# Side-chain swaps in a nanobody against a Robiginitomaculaceae peptidase domain

The nanobody covered a surface of strands, loops and a short helix on a peptidase S24/S26A/S26B/S26C domain-containing protein from Robiginitomaculaceae. Its CDR3 loop lay against the strands, while CDR1, CDR2 and the framework met the neighbouring loops and helix. All structures and binding effects were computed, not measured.

Target sequence: MRLLRVAGDSMLPTLSAGDYVLSIKTKPRSIRPGLIYIINHSDLGRIIKRVRSQQDSGTYMLCGDNPNSTPSAVIGPVSPERIIERAILAITKSGIRKL

Starting nanobody: EVQLVESGGGLVQPGGSLTLSCAASGFTVEIAIMAWYRQAPGKKRELVAYIRKSGSTGYMDSVKGRFTISRDNAKNSVYLQMNSLRAEDTAVYYCAKYARDIYPDSVGDTTYWGQGTLVTVSS

Modelled complex:
């Protein structure tokens, strides 16, 4: 379990830059579409995204909640081992919110 | 300081060609994902093409076979070769860089944008 500071605007309006998330370690079998995860991305480093879908290969397509953010095609499919944690709470100026 | 400076836009006839350039500073294009976007009047900005760190590329369907993204690591620049131009390609074209935040214990990515260069395809 750890506290991470959100950078950038890719998860707007769900998360703003300067918000914090509380995250827990993720097992590959627990990954579900619609939930928010921390990814160790090969090109982008440690990013936060929503899982959109699982492909037949077992890889996952990701998206930011901000429609102007990095498109899913640019992020590319990611393997389950790169999806390292689930963001479960947002800690914002307006309070704590379940994710 | 990250800077992206686009050039090469202009007026061109349908069926013509243009090469857009994006000169980058403050980072090395070789280690970044670089992209071209465009925004037509009254429309949302849309992804046109991208190039990954590996050199692999992708394109939106409507430009496949007509546009080519490339990079020149020695000149720290990215290019968009646009061939067989159509009226619907008229837009402001933006260079973009994707990068993560450098702070420890942070997560996320940031998109850096150039100023844009106007391409007008008209007879």
């Amino acid at each position: 379990m750890r506290l991470l500071r959100v950078a950038g605007d890719s998860m707007l309006p769900t998360l703003s830059a300067g918000d914090y998330v509380l995250s827990i370690k993720t097992k590959p079998r627990s990954i579900r579409p619609g939930l928010i995860y921390i990814i160790n991305h090969s090109d982008l480093g440690r990013i936060i995204k929503r899982v959109r879908s699982q492909q037949d290969s077992g890889t996952y397509m990701l998206c930011g909640d901000n429609p102007n953010s990095t498109p899913s095609a640019v992020i590319g499919p990611v393997s389950p081992e790169r999806i390292i944690e689930r963001a479960i709470l947002a800690i914002t100026k307006s309070g704590i919110r379940k994710l | 300081e990250v800077q992206l400076v686009e050039s090469g836009g202009g007026l061109v006839q349908p069926g013509g060609s243009l090469t857009l350039s994006c000169a980058a500073s403050g980072f090395t294009v070789e280690i970044a994902i670089m992209a071209w976007y465009r925004q037509a009047p009254g429309k949302k900005r849309e992804l046109v093409a991208y190039i990954r760190k590996s050199g692999s590329t992708g394109y939106m369907d409507s430009v496949k076979g007509r546009f080519t993204i490339s990079r020149d690591n020695a000149k720290n620049s990215v290019y968009l070769q646009m061939n067989s131009l159509r009226a619907e390609d008229t837009a402001v074209y933006y260079c973009a860089k994707y990068a993560r935040d450098i702070y420890p214990d942070s997560v996320g990515d940031t998109t850096y944008w150039g100023q844009g260069t106007l391409v007008t395809v008209s007879s």

Numbering is sequential along each chain and follows no antibody scheme. Each trial altered the parent, the best nanobody so far.

## Y98M and D105G

Binder Tyr98 rested against target Thr70 and Val74, and binder Asp105 shared a backbone hydrogen bond with target Arg5. The swaps were predicted to boost binding and were kept. Met98 touched only Thr70, and Gly105 preserved the bond, which needs no side chain. These contacts did not explain the gain.

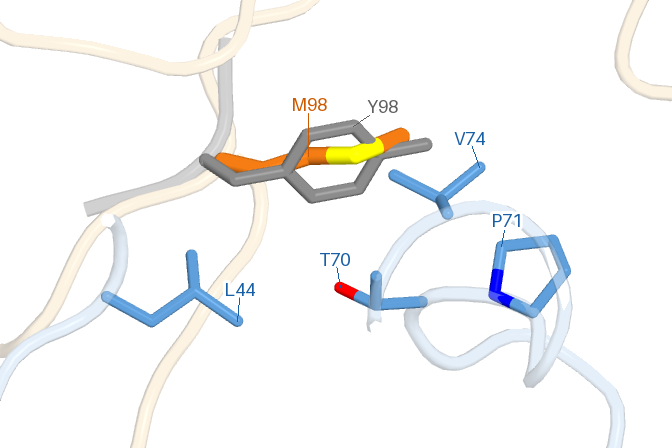
Y98M beside target Thr70 and Val74, with the old side chain gray, the new one orange and target residues blue. The close-ups each come from a single predicted structure, whose polar contacts are dashed; a bond that most other predictions lack is treated as absent in the text.

## R52K and K53S

Binder Arg52 formed a salt bridge with target Asp43 and hydrogen-bonded to the target's Val74 backbone; neighbouring Lys53 also contacted Asp43. The pair was predicted to diminish binding and was dropped. Ser53 hydrogen-bonded to Asp43, but Lys52 lost the bridge, perhaps because lysine cannot span two partners as arginine's broad tip can.

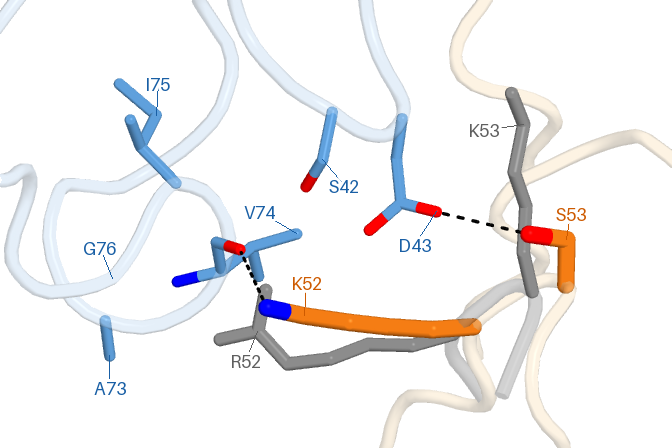
R52K and K53S near target Asp43 and Val74.

## V107I, G108R and D109E

Binder Val107 nestled among target Leu4, Ile38, Arg46 and Ile48. Beside it, Gly108 bonded to the Arg46 backbone and Asp109 paired with target Lys49. Predicted binding diminished sharply, and the parent stood. The variant could not be placed reliably, leaving the cause unresolved.

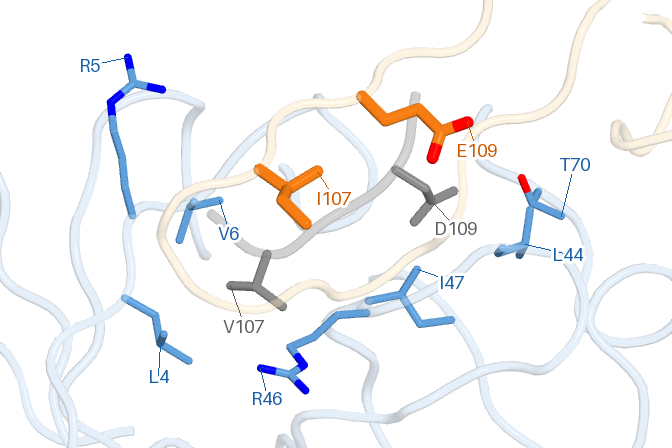
V107I and D109E laid onto the parent's pose, near target Leu4, Arg46 and Ile47.

## Y50F, K53A and G105F

Binder Tyr50, Lys53 and Gly105 met target Val74, Asp43 and Arg5, respectively. These swaps were predicted to diminish binding and were discarded. Phe50 additionally reached target Ala73 and Phe105 kept the backbone bond, but Ala53 only grazed Asp43 and binder Arg52 lost its salt bridge. A looser hold on Asp43 may have been responsible.

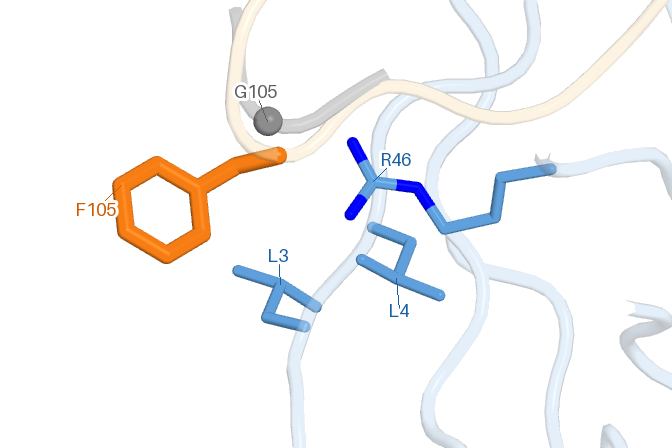
G105F near target Leu3, Leu4 and Arg46.

## Y50M, Y103E and T110P

Binder Tyr50 leaned on target Val74, while in CDR3 Tyr103 brushed target Arg5 and Thr110 skimmed target Gly8 and Asp9. The combination was predicted to diminish binding greatly and was rejected. No dependable pose emerged, so loop distortion by proline remained only a conjecture.

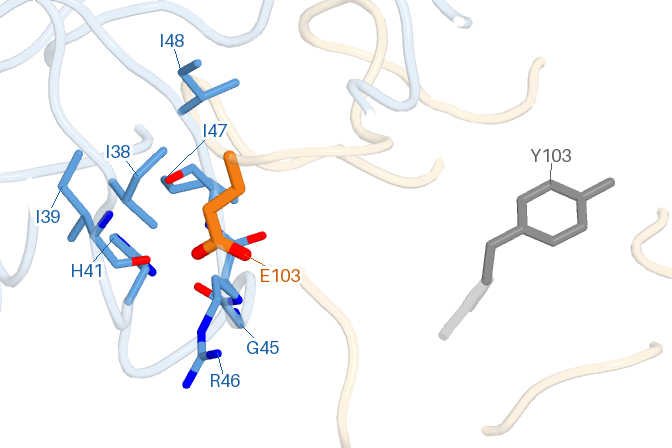
Y103E laid onto the parent's pose, with target Ile38, His41 and Arg46.

## K53G and D109E

Binder Lys53 contacted target Asp43, and binder Asp109 engaged target Ser10, Ile47, Lys49 and Thr70. Modelled binding diminished, so the parent remained. Glu109 held Lys49 and Thr70 but lost the other two, and Gly53 scarcely reached Asp43. Either swap could have carried the cost.

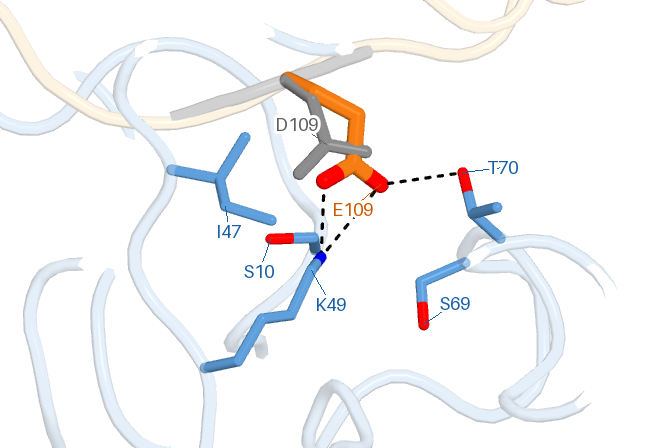
D109E among target Ser10, Ile47, Lys49 and Thr70.

## R52G, Y103V and S106M

Binder Arg52 linked target Asp43 and Val74, while binder Ser106 and, marginally, Tyr103 touched target Arg5. This set was predicted to diminish binding severely and was dropped. Its placement was too uncertain to show contacts, although removing the arginine's salt bridge plausibly contributed.

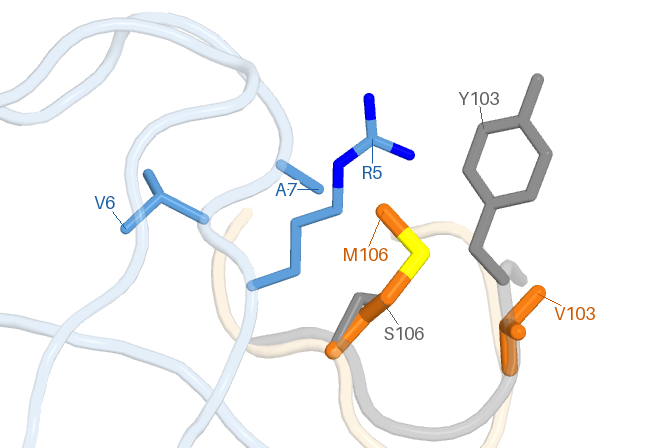
S106M and Y103V with target Arg5, Val6 and Ala7.

## M34E and D101N

Met34 in CDR1 had no stable target contact, and Asp101 in CDR3 lay against target Ala7. The swaps were predicted to boost binding greatly, giving a new parent. Glu34 also lacked stable contact, whereas Asn101 hydrogen-bonded to the target backbone at Leu44 and Arg46. Binder Ala32 gained contact with target Asp43 and Leu44, and binder Arg100 with target Ser42, although a few contacts elsewhere lapsed. A neutral amide may have let CDR3 settle more closely, but an indirect effect of Glu34 could not be excluded.

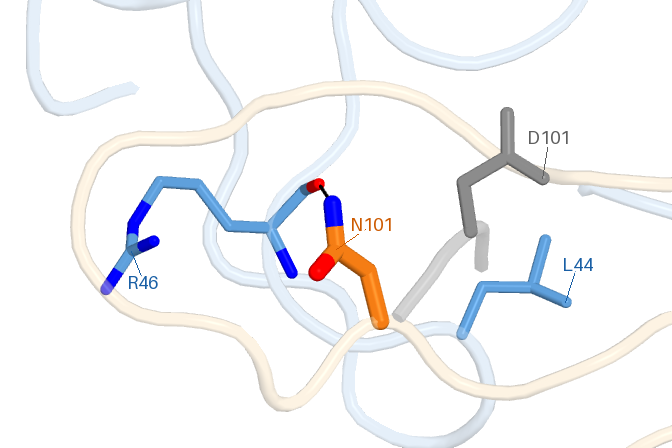
D101N near target Leu44 and Arg46, with the old binder laid onto the new pose.

## S106Q, G108Y and D109K

Binder Ser106 and Gly108 hydrogen-bonded to target Arg46, and binder Asp109 paired with target Lys49. Computed binding diminished steeply, and the variant was discarded. Gln106, Tyr108 and Lys109 reached target Arg5, Ala7 and Thr70, respectively, but the salt bridge vanished. A positive charge near Lys49 was probably unfavourable, as bulk at position 108 may have been.

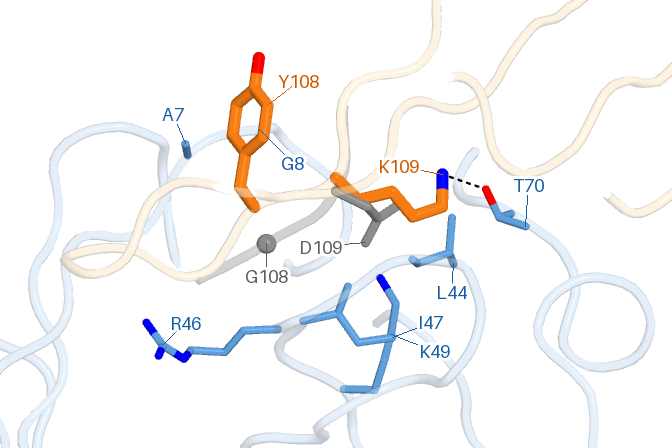
D109K and G108Y near target Ala7, Lys49 and Thr70.

## R100T and G108V

Binder Arg100 ran along the target loop from Ser42 to Gly45, and binder Gly108 bonded to target Arg46. The pair was predicted to diminish binding greatly and was not kept. Thr100 retained only a bond to the Asp43 backbone. Val108 added contact with target Ala7, while binder Asp109 left target Ile47. Poorer loop coverage or crowding at position 108 could explain the decline.

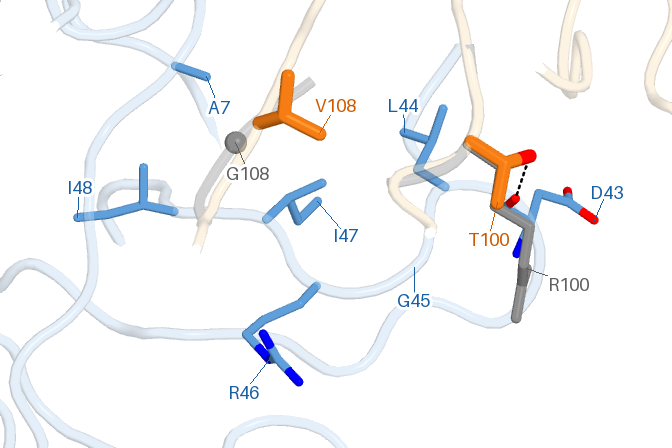
R100T and G108V near target Ala7, Asp43 and Arg46.

## M98Y, G105D and S106A

Binder Met98 now touched target Thr70 and Val74, while binder Gly105 and Ser106 bonded to target Arg5 and Arg46, respectively. Predicted binding was essentially unchanged, and the parent stayed. Tyr98 and Asp105 reproduced their predecessors' contacts, and Ala106 made only glancing ones. Undoing the first trial thus seemed to cost little here, unless Ala106 compensated.

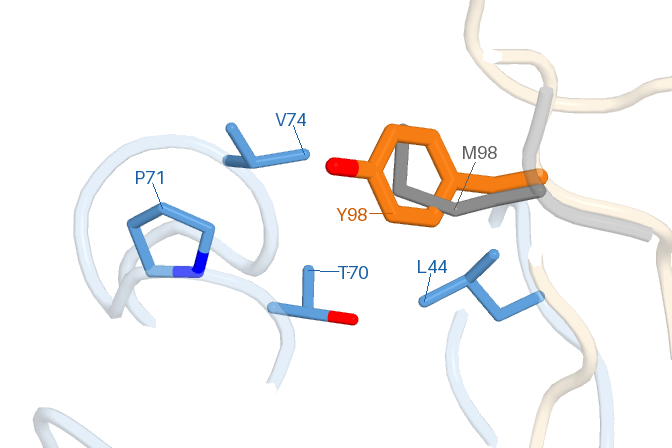
M98Y beside target Thr70 and Val74.

## R100P and D109E

Binder Arg100 bonded to the target backbone at Ser42 and Asp43, and binder Asp109 met target Ile47 and Lys49. Binding was predicted to stay about level, so neither swap was adopted. Pro100 touched only target Leu44, while Glu109 kept the salt bridge and added target Leu44 and Thr70. Gains and losses may have cancelled.

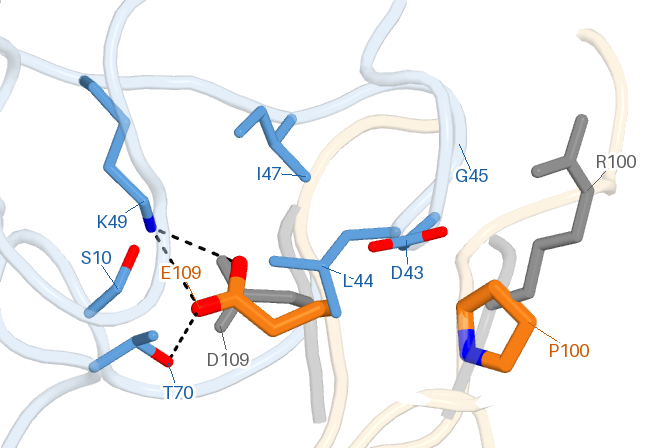
D109E and R100P near target Leu44, Lys49 and Thr70.

## R52I and V107I

Binder Arg52 bridged to target Asp43, and binder Val107 occupied the target's largely hydrophobic patch around Leu4, Ile38 and Ile48. The swaps were predicted to diminish binding sharply and were rejected. Ile107 preserved most contacts, whereas Ile52 hardly met Asp43, making the lost polar bonds the likelier cause.

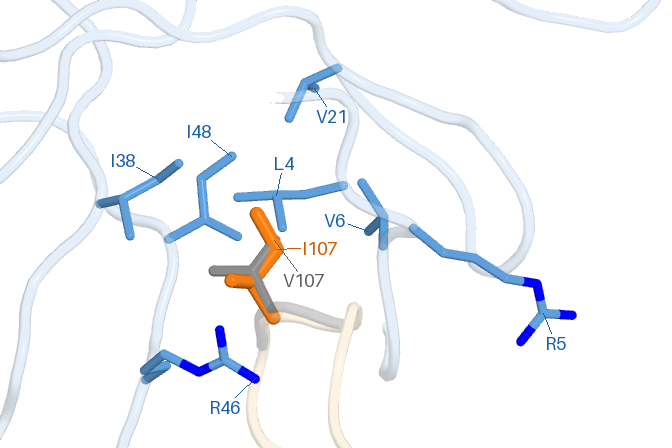
V107I among target Leu4, Ile38 and Ile48.

## I33L, R52A and V107L

Binder Ile33 touched target Asp43, Leu44 and Val74; binder Arg52 held its salt bridge and Val107 its patch. Again, modelled binding diminished greatly and the parent stood. Leu107 stayed in the patch, but Leu33 kept only Val74 and Ala52 had no lasting contact, suggesting once more that the hold on Asp43 mattered.

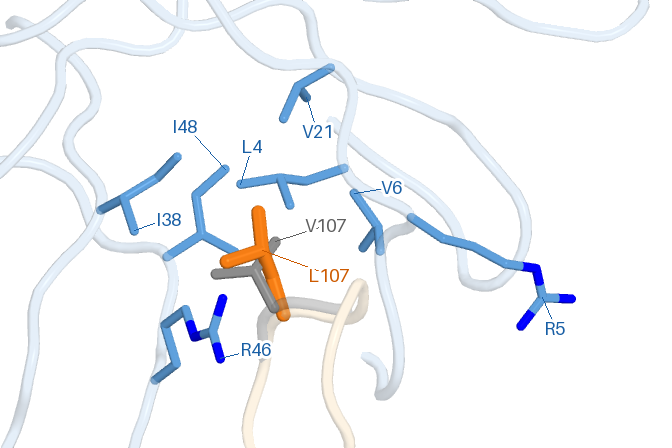
V107L among target Leu4, Ile38 and Ile48.

## A32V, M98Y and V107P

Binder Ala32 lay against target Asp43 and Leu44, and binder Met98 against target Thr70 and Val74. From its patch, Val107 bonded to the target backbone at Arg5 and Ala7. Together the swaps were predicted to boost binding, and they were carried forward. Val32 and Tyr98 kept the same partners, while Pro107, lacking an amide hydrogen, lost the Arg5 bond but filled the patch. Binder Tyr50 gained target Ala73, and binder Asp109 regained Thr70. Proline may have stiffened the loop usefully, or valine improved packing; neither was tested alone.

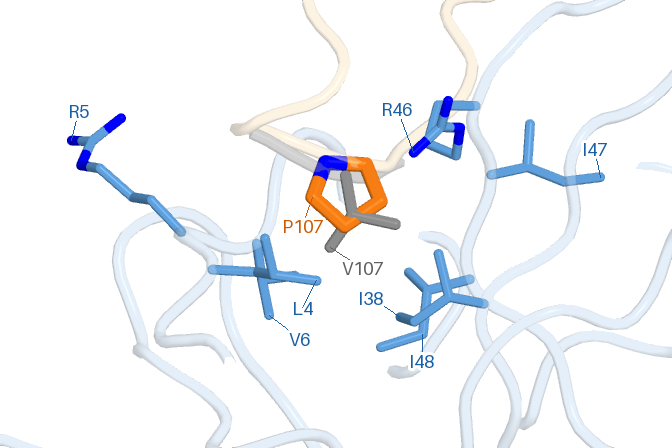
V107P among target Leu4, Arg5, Ile38 and Ile48.

## S106G and G108T

Binder Ser106 skimmed target Arg5 and Ala7, and binder Gly108 bonded to target Arg46. The pair was predicted to diminish binding and was dropped. Thr108 added a hydrogen bond to Ala7, but binder Gly105 and Pro107 lost their backbone bonds to the target. Extra bulk or flexibility may have shifted the loop.

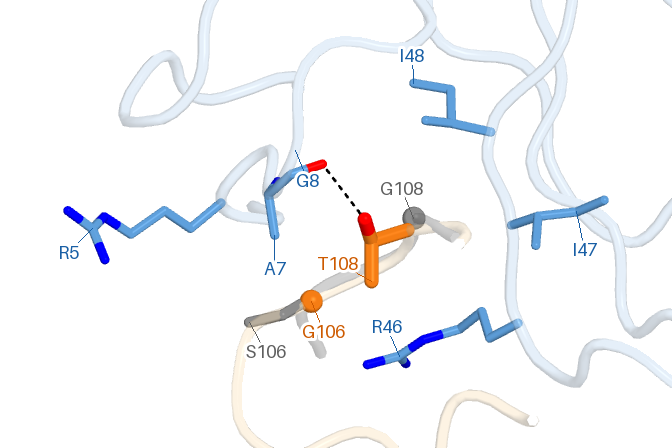
G108T and S106G near target Arg5, Ala7 and Arg46.

## The resulting design and the target's preferences

The best design came from the fifteenth trial and carried A32V, M34E, D101N, D105G and V107P, with position 98 restored to tyrosine. These swaps were predicted to boost binding greatly over the start, and the interface was modelled with confidence.

Final nanobody: EVQLVESGGGLVQPGGSLTLSCAASGFTVEIVIEAWYRQAPGKKRELVAYIRKSGSTGYMDSVKGRFTISRDNAKNSVYLQMNSLRAEDTAVYYCAKYARNIYPGSPGDTTYWGQGTLVTVSS

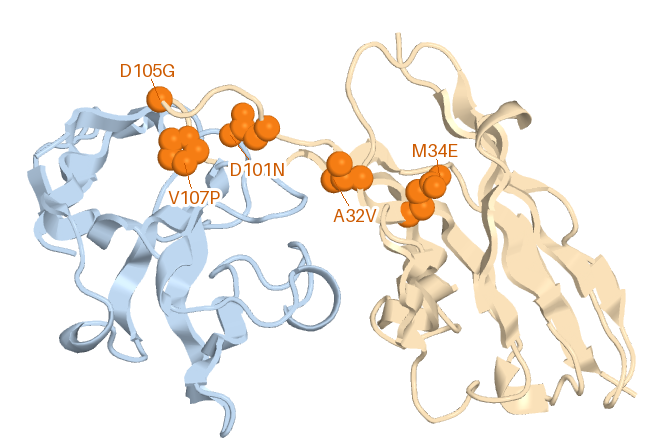
The final complex, with the target pale blue, the binder pale orange and side chains that differ from the start as orange spheres.

The predictions favoured a CDR3 that paired with the target backbone through Asn101, Gly105, Pro107 and Gly108, placed a compact nonpolar residue at 107 in the hydrophobic patch, and offered an acid at 109 to target Lys49. Elsewhere they favoured binder Arg52 spanning target Asp43 and the helix backbone, with nonpolar or aromatic side chains at binder positions 32, 33, 50 and 98 covering target Leu44 and Val74.

The changes to avoid were replacing Arg52, adding a side chain at 108 and reversing the charge at 109. Every variant with one of these was predicted to bind less well, although each also carried other swaps.